Mutational analysis of a minibinder against a Polyangium aurulentum response regulator

A phenylalanine in a surface loop marked the binding site on the target, a response regulator from Polyangium aurulentum (the sequence may represent a single domain). The site also took in two helical stretches and a second loop, which presented a mix of nonpolar side chains and arginines. The binder was a 75-residue helical miniprotein. All structures and changes in binding described here were computed, and none was checked by experiment.

Target sequence: MGRAIEAGTVLIIDDDPEFGARAVRVLERAGIATRYHRGPFGSLVAVREAGCEVVLLDVNMPRLDGSVLLRMIHGTFGAGKIRVLLCSDMAADRLTQLAARLGAQGAVPKEIIADDRCHELREAIGFD

Starting binder sequence: EEDFIKDLEFILSILEERKENGSLSLKTLEDMLEYFEQALVFVFKNDDGDEFKYYRDLFMSAKEKLKDYIREKRQ

Folding the sequences together gives this model.
Amino acid sequence: MGRAIEAGTVLIIDDDPEFGARAVRVLERAGIATRYHRGPFGSLVAVREAGCEVVLLDVNMPRLDGSVLLRMIHGTFGAGKIRVLLCSDMAADRLTQLAARLGAQGAVPKEIIADDRCHELREAIGFD
Amino acid sequence: EEDFIKDLEFILSILEERKENGSLSLKTLEDMLEYFEQALVFVFKNDDGDEFKYYRDLFMSAKEKLKDYIREKRQ
Repeated sequence: MGRAIEAGTVLIIDDDPEFGARAVRVLERAGIATRYHRGPFGSLVAVREAGCEVVLLDVNMPRLDGSVLLRMIHGTFGAGKIRVLLCSDMAADRLTQLAARLGAQGAVPKEIIADDRCHELREAIGFD
Repeated sequence: EEDFIKDLEFILSILEERKENGSLSLKTLEDMLEYFEQALVFVFKNDDGDEFKYYRDLFMSAKEKLKDYIREKRQ
């Protein structure tokens, strides 16, 4: 059986593997092909290898400033080709303000994933 | 540490490709330099022996190459 070229893959970059595993499960249930990469280093290669259109980027990784990684992803792959959405536990309004300040394409509060709110998740990612 | 090397090799390949085709911007170079500076802090902090000396030297050489390119672009 031939393998179709995958499209619309989301890559999750997050230090917490328990959250990563849950997020993959929640997005897959929402019909979104998803991959997880733990931590900031190696993530540029992970983006290339995933062939993803969307990155969910944790802003609270301790070893590398998330804003630096955001700029590297956009500069390397093109902001028109890879949409970066900030993902965090912070209050939704503060996260949205941070995303705008940093030039991210949007924000996904971690509570939407933790609460399995599939409709809101698909809307936030823009695959609906 | 292996993840550092993968990203380093990838970034260097992008740098060379864009330098050759003239698409290398100052903003991209400055972002690359900041990434390397943060990564190098982590590498120096976690240097547990001489086995990483080669990789540290490679990172430092790449960082100096980036600085040279930035200087050229700013002229």

In the starting model, the binder met the target with two helices. On helix 1, D3 and F4 lay against the loop phenylalanine, target F41, while F10 and I11 covered a nonpolar patch around target L44. Binder D7 and R18 formed hydrogen bonds to the target backbone. On helix 2, D31 and E34 paired with target R71, and Y35 rested on target L64, V68 and M72. Each variant was built on the running best, initially this design, and compared with it.

1. Under T28H, in binder helix 2, predicted affinity for the target went up. The threonine had only grazed target G75, whereas the histidine lay against G75 and T76 and formed a hydrogen bond to T76. The ring probably spanned a gap that threonine was too short to fill, offering both a flat surface and a polar nitrogen. This variant became the running best.

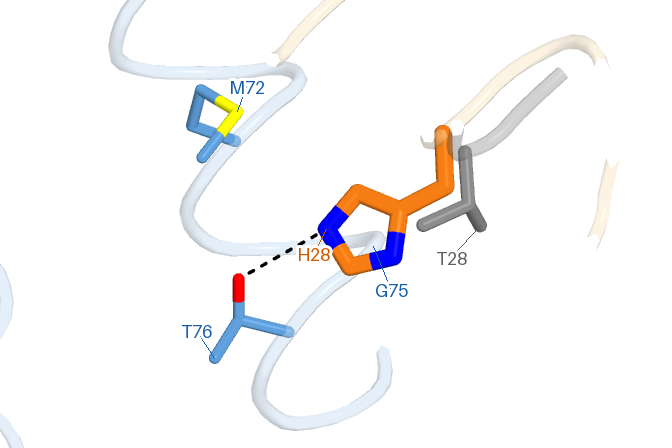
The T28H site, with the old side chain in gray, the new one in orange, and target M72, G75 and T76 in blue. Each close-up shows one of several predicted models, with close polar atoms joined by dashes; some don't hold up in repeat predictions, and the text doesn't count them.

2. The main finding for S13E, in helix 1, was that it left the modelled interaction with the target about the same. The serine had no stable target contact, and the glutamate formed a salt bridge with target R48. An exposed ion pair may barely repay the cost of shedding water and ordering two flexible side chains. The mutation was not kept.

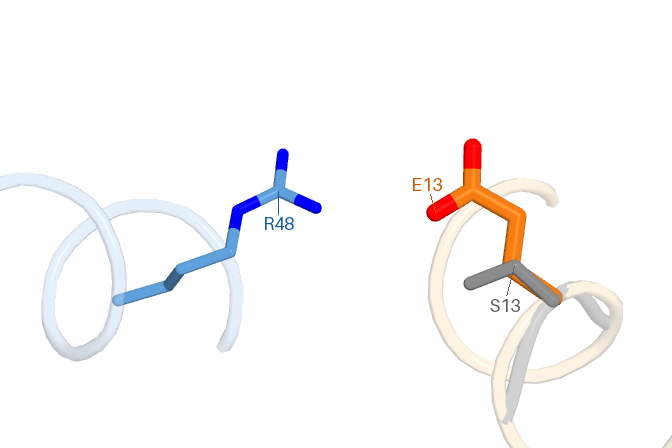
Binder mutation S13E, shown with target R48.

3. With D31N, in helix 2, the predicted interface was worse than that of the running best. Asparagine still lay against target R71, but a neutral hydrogen bond replaced the aspartate's salt bridge. A close approach between the like charges of binder K27 and target R71 also disappeared, without making up the loss. Because the two side chains are nearly the same size, the missing negative charge was the likely cause. D31 was retained.

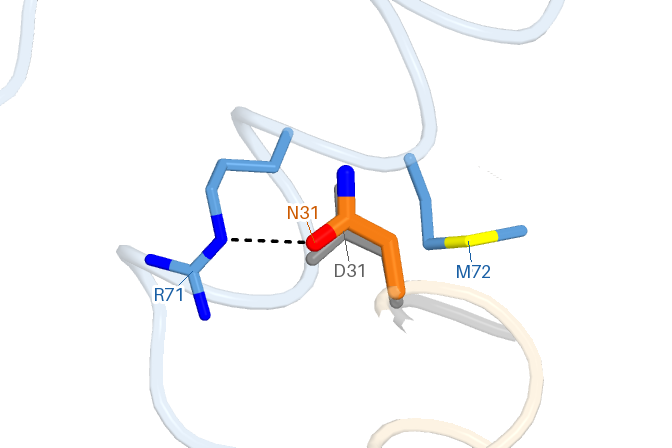
Binder mutation D31N, shown with target R71 and M72.

4. The combination of D3E and E20K, both in helix 1, had no expected effect on affinity. D3 had shared a backbone-to-backbone hydrogen bond with target G42, and E3 instead leaned on target F41, possibly an even trade. Position 20 made no lasting target contact with either charge. Neither mutation was carried forward.

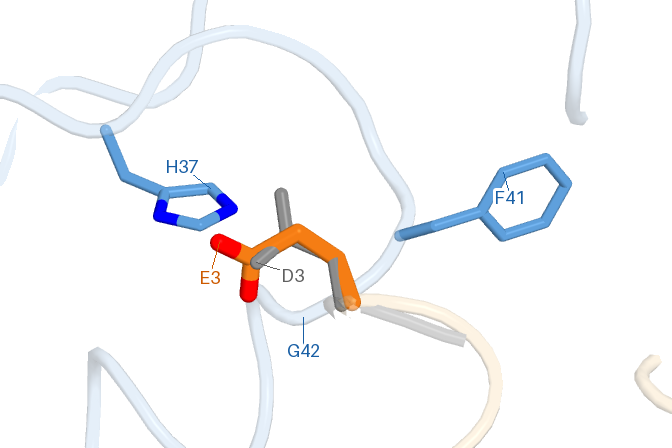
The D3E site, with target H37, F41 and G42.

5. Under Y35F and N46E, both in helix 2, computed affinity held steady. In the running best, Y35 touched target F41, L64 and M72; phenylalanine kept the last two and exchanged F41 for V68. Position 46 had no regular partner on the target before or after. An aromatic ring thus still covered the nonpolar patch, which may explain the similar result. The running best was unchanged.

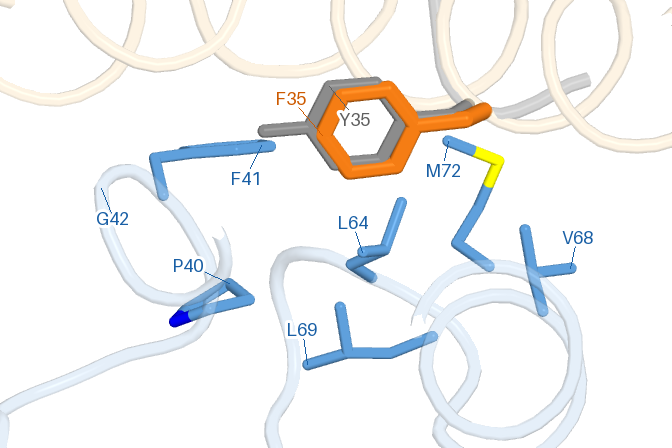
The Y35F site, with target residues including F41, L64, V68 and M72.

6. Taken together, D3E and K6R in helix 1 left the predicted interaction essentially as it was. E3 preserved the backbone hydrogen bond with target G42 and added contact with target F41. K6 had only brushed target V45, while arginine settled against it and formed a salt bridge with target E49. As at position 13, an extra ion pair brought no evident gain, perhaps because water competed for the charges. Both mutations were set aside.

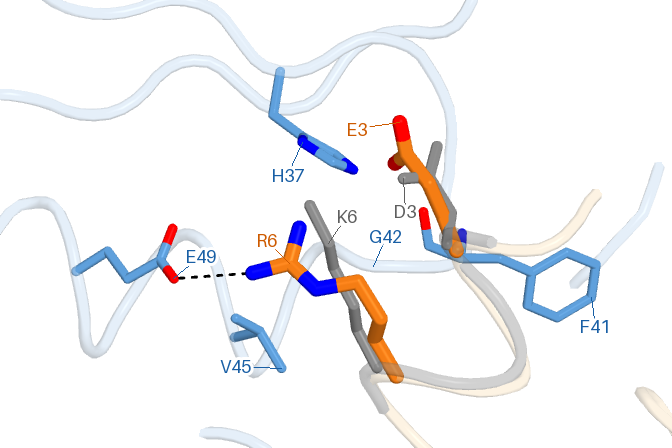
Binder mutations D3E and K6R, shown with target H37, F41, G42, V45 and E49.

7. With Y35F alone, the modelled interface was about equal to that of the running best. The helix 2 ring again traded target F41 for V68 while staying on L64 and M72. With no second mutation to mask an effect, this suggested that the tyrosine hydroxyl contributed little on this nonpolar surface. The mutation was not adopted.

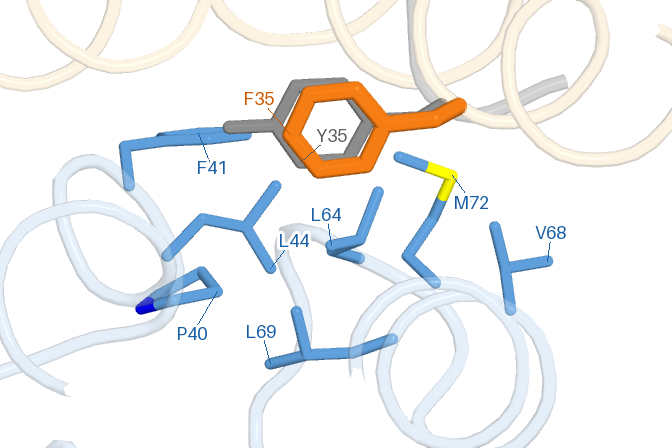
Binder mutation Y35F among target residues including F41, L44, L64, V68 and M72.

8. No effect on affinity was predicted for F52L, in helix 3. Neither phenylalanine nor leucine made a stable contact with the target, so the smaller side chain had no direct interaction to gain or lose. F52 stayed in place.

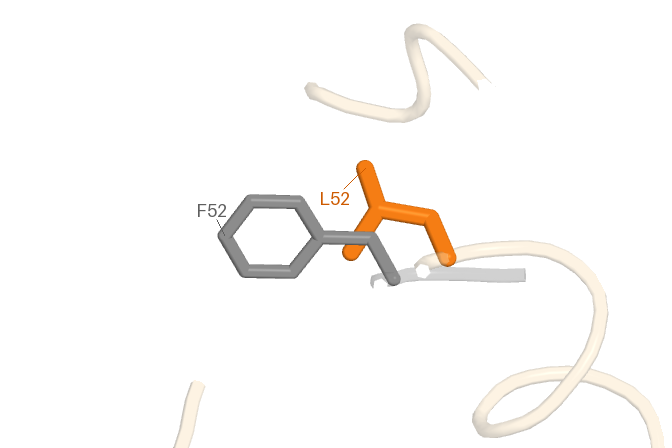
The F52L site, with no target residue near enough to be drawn.

9. Under D31Q, in helix 2, predicted affinity went down. Glutamine remained against target R71 but could not form the aspartate's salt bridge. Binder Q38 gained contact with target V68, and binder K27 no longer sat close to R71, yet these changes did not compensate. Neutral amides of two lengths had now fared worse, strengthening the inference that the charge mattered. D31 was again retained.

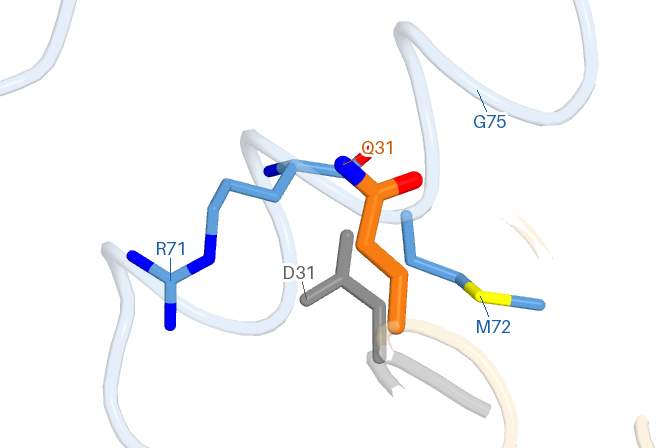
Binder mutation D31Q, shown with target R71, M72 and G75.

10. The main finding for F10H in helix 1, combined with F42Y in helix 2, was a weaker modelled interaction. F10 had contacted target L44, V45, R48, T76 and F77. Histidine lost T76, kept the others and added a hydrogen bond to R48. Binder residue 42 lay against target F41 and R63 with either ring. A smaller, more polar ring on the largely nonpolar patch at position 10 was a plausible cause, but the mutations were not tested separately. Both were discarded.

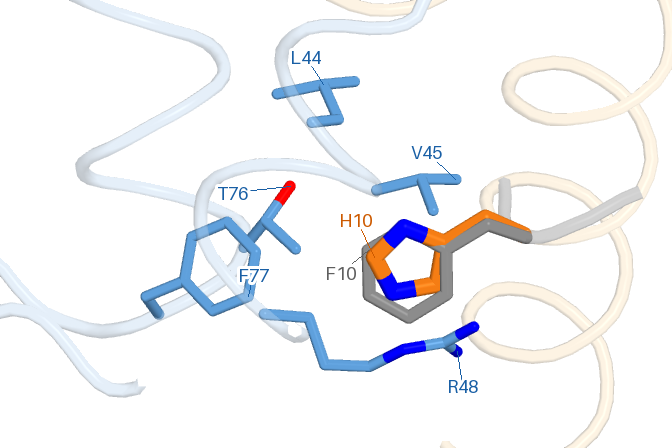
The F10H site, with target L44, V45, R48, T76 and F77.

11. With Y35W, in helix 2, the predicted interface was better than that of the running best. Tryptophan touched the same target residues as tyrosine, namely F41, L64 and M72, so no new partner explained the gain. Its larger ring may have covered the patch more completely, which would also fit the neutral result for phenylalanine, a ring close to tyrosine in size. The running best now carried T28H and Y35W.

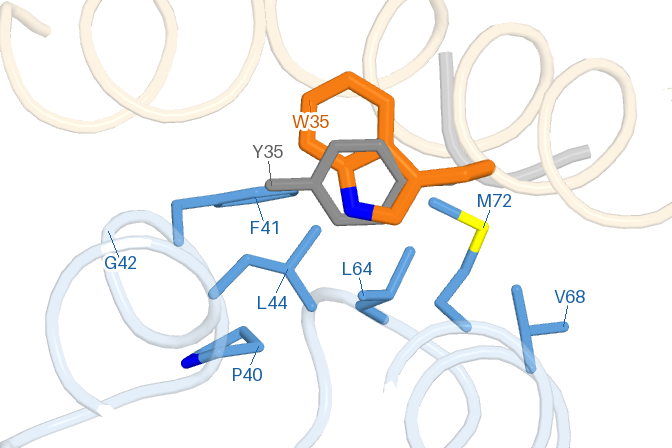
Binder mutation Y35W among target residues including F41, L64, V68 and M72.

12. The expected effect on affinity of R18A in helix 1, together with E34H in helix 2, was strongly detrimental. R18 had rested on target T76 and formed hydrogen bonds to the backbone of G75 and T76. Alanine made none of these contacts, and binder I14 also lost touch with T76. E34 had lain against target V68 and formed a salt bridge with R71, whereas histidine scarcely reached either. Removing polar anchors from both helices probably accounted for the large decline, although their shares could not be separated. The variant was rejected.

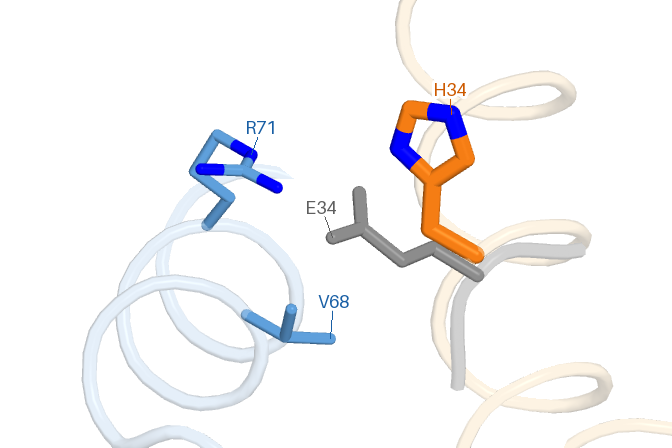
The E34H site, with target V68 and R71.

13. Under F4L in helix 1 and D68K in helix 3, computed affinity rose. Leucine lay against target F41 as phenylalanine had, and binder position 68 made no stable target contact in either form. The contacts therefore did not explain the improvement. A better fit against F41 and an indirect effect of the charge reversal were both possible, and neither mutation could be credited alone. Both joined the running best.

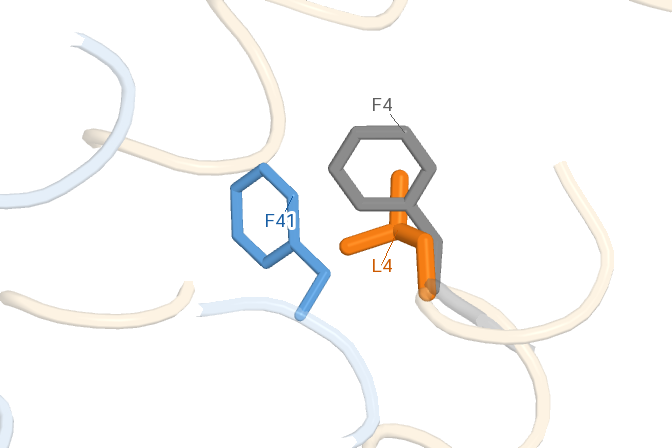
The F4L site, with target F41.

14. The pairing of K6R in helix 1 with K73L in helix 3 left the predicted interaction about the same. Arginine again replaced the lysine's glancing contact with fuller packing against target V45 and a salt bridge to target E49. Binder position 73 had no lasting contact before or after. The E49 ion pair had now appeared in two backgrounds without evident benefit, and neither mutation was kept.

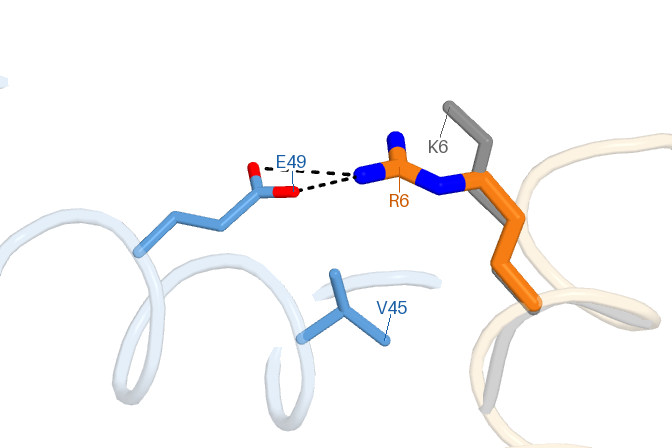
The K6R site, with target V45 and E49.

15. With D3E alone, in helix 1, the modelled interface was on a par with that of the running best. Glutamate kept the contact with target F41 and the backbone hydrogen bond with G42, though it no longer packed against G42. A bond between backbones does not require a particular side chain, which probably explained the tolerance. D3 was retained.

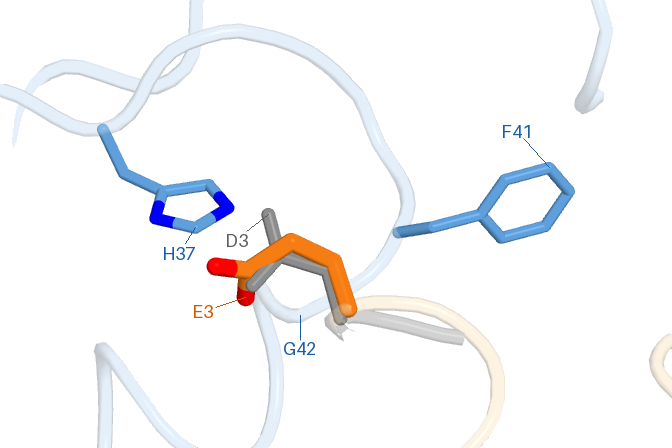
Binder mutation D3E, shown with target H37, F41 and G42.

16. F52L, repeated on the updated running best, had no expected effect on affinity. As before, this helix 3 position had no regular target partner with either side chain. The mutation was not carried forward.

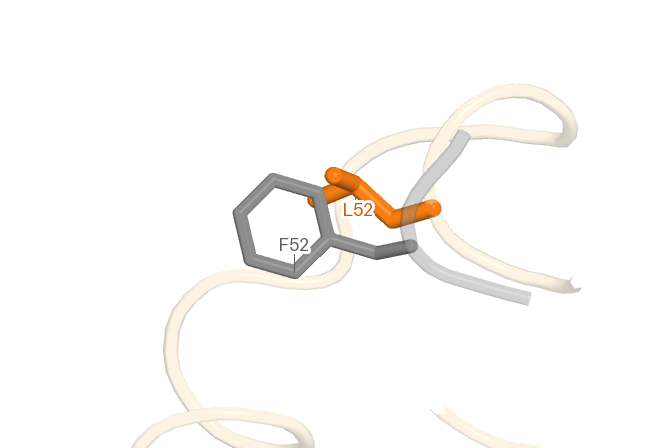
Binder mutation F52L, with no target residue within drawing distance.

17. Under H28R, in helix 2, predicted affinity fell sharply. Arginine lay against target G75 and formed a hydrogen bond to its backbone, but lost the histidine's packing and hydrogen bond with T76. In addition, binder R18 lost its hydrogen bonds to the G75 and T76 backbone, and binder I14 lost contact with T76. The long, positively charged newcomer may have repelled R18 or competed with it for the same stretch of backbone. Greater reach than threonine was apparently not enough, and H28 was retained.

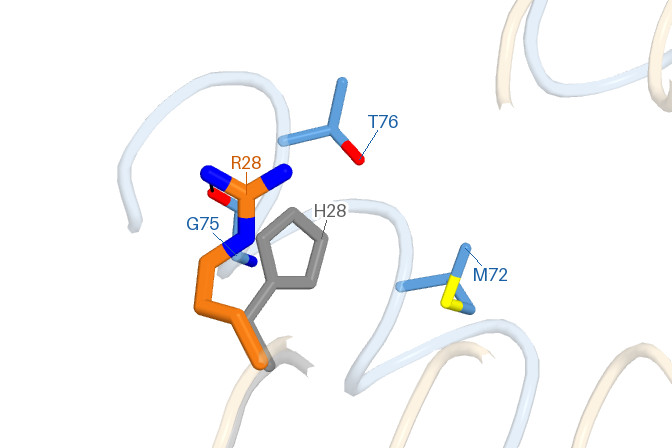
Binder mutation H28R, shown with target M72, G75 and T76.

18. The finding for M60K, in helix 3, was that it left the computed interaction essentially unchanged. Neither methionine nor lysine made a stable target contact, consistent with a position outside the interface. The running best stood.

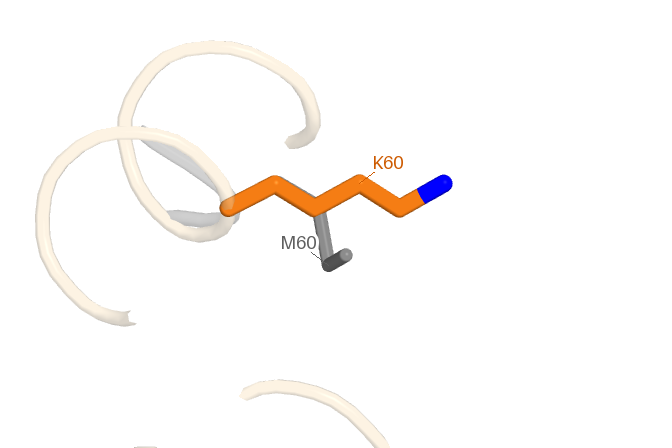
The M60K site, with no target residue close enough to appear.

The best design overall was variant 13, which carried F4L, T28H, Y35W and D68K. It was predicted to bind far better than the starting design, and its interface was modelled with confidence.

Final binder sequence: EEDLIKDLEFILSILEERKENGSLSLKHLEDMLEWFEQALVFVFKNDDGDEFKYYRDLFMSAKEKLKKYIREKRQ

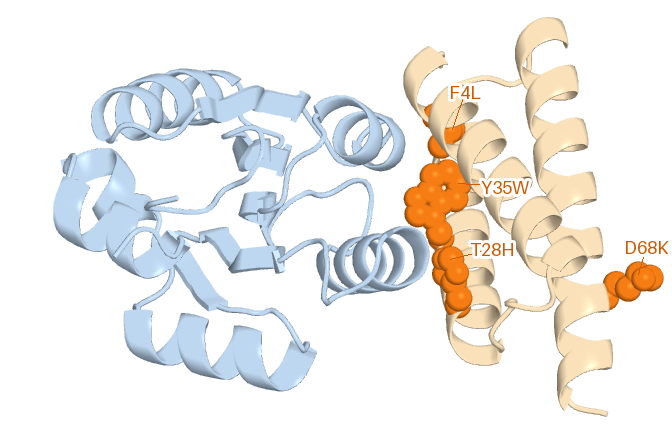
The whole final complex, with the target in pale blue, the binder in pale orange and the side chains that differ from the start as orange spheres.

Against this target, the predictions favored a nonpolar center supplied by two binder helices. Tryptophan was preferred to tyrosine at binder position 35, over target F41, L64 and M72, while phenylalanine only matched tyrosine. Binder F10 covered the patch around target L44, V45 and F77. Binder L4, A39 and F42 gathered around target F41, and binder I11 and M32 met target M72. The support for L4 came only in combination with K68.

Around that center, the predictions favored specific polar partners. The clearest were histidine at binder position 28, against target G75 and T76, and a negatively charged aspartate at position 31, facing target R71. The best model also kept binder R18 on the G75 and T76 backbone and binder E34 paired with R71. Binder D7 bonded to the target backbone from G42 to V45, and binder Q38 to that of D65, although neither was varied.

The predictions argued against neutral amides at position 31 and arginine at position 28, as well as the paired changes R18A with E34H and F10H with F42Y. Added salt bridges to target R48 or E49 offered no evident advantage. The favored binder combined broad nonpolar coverage of the center with acidic side chains at target R71 and a histidine and an arginine sharing target G75 and T76.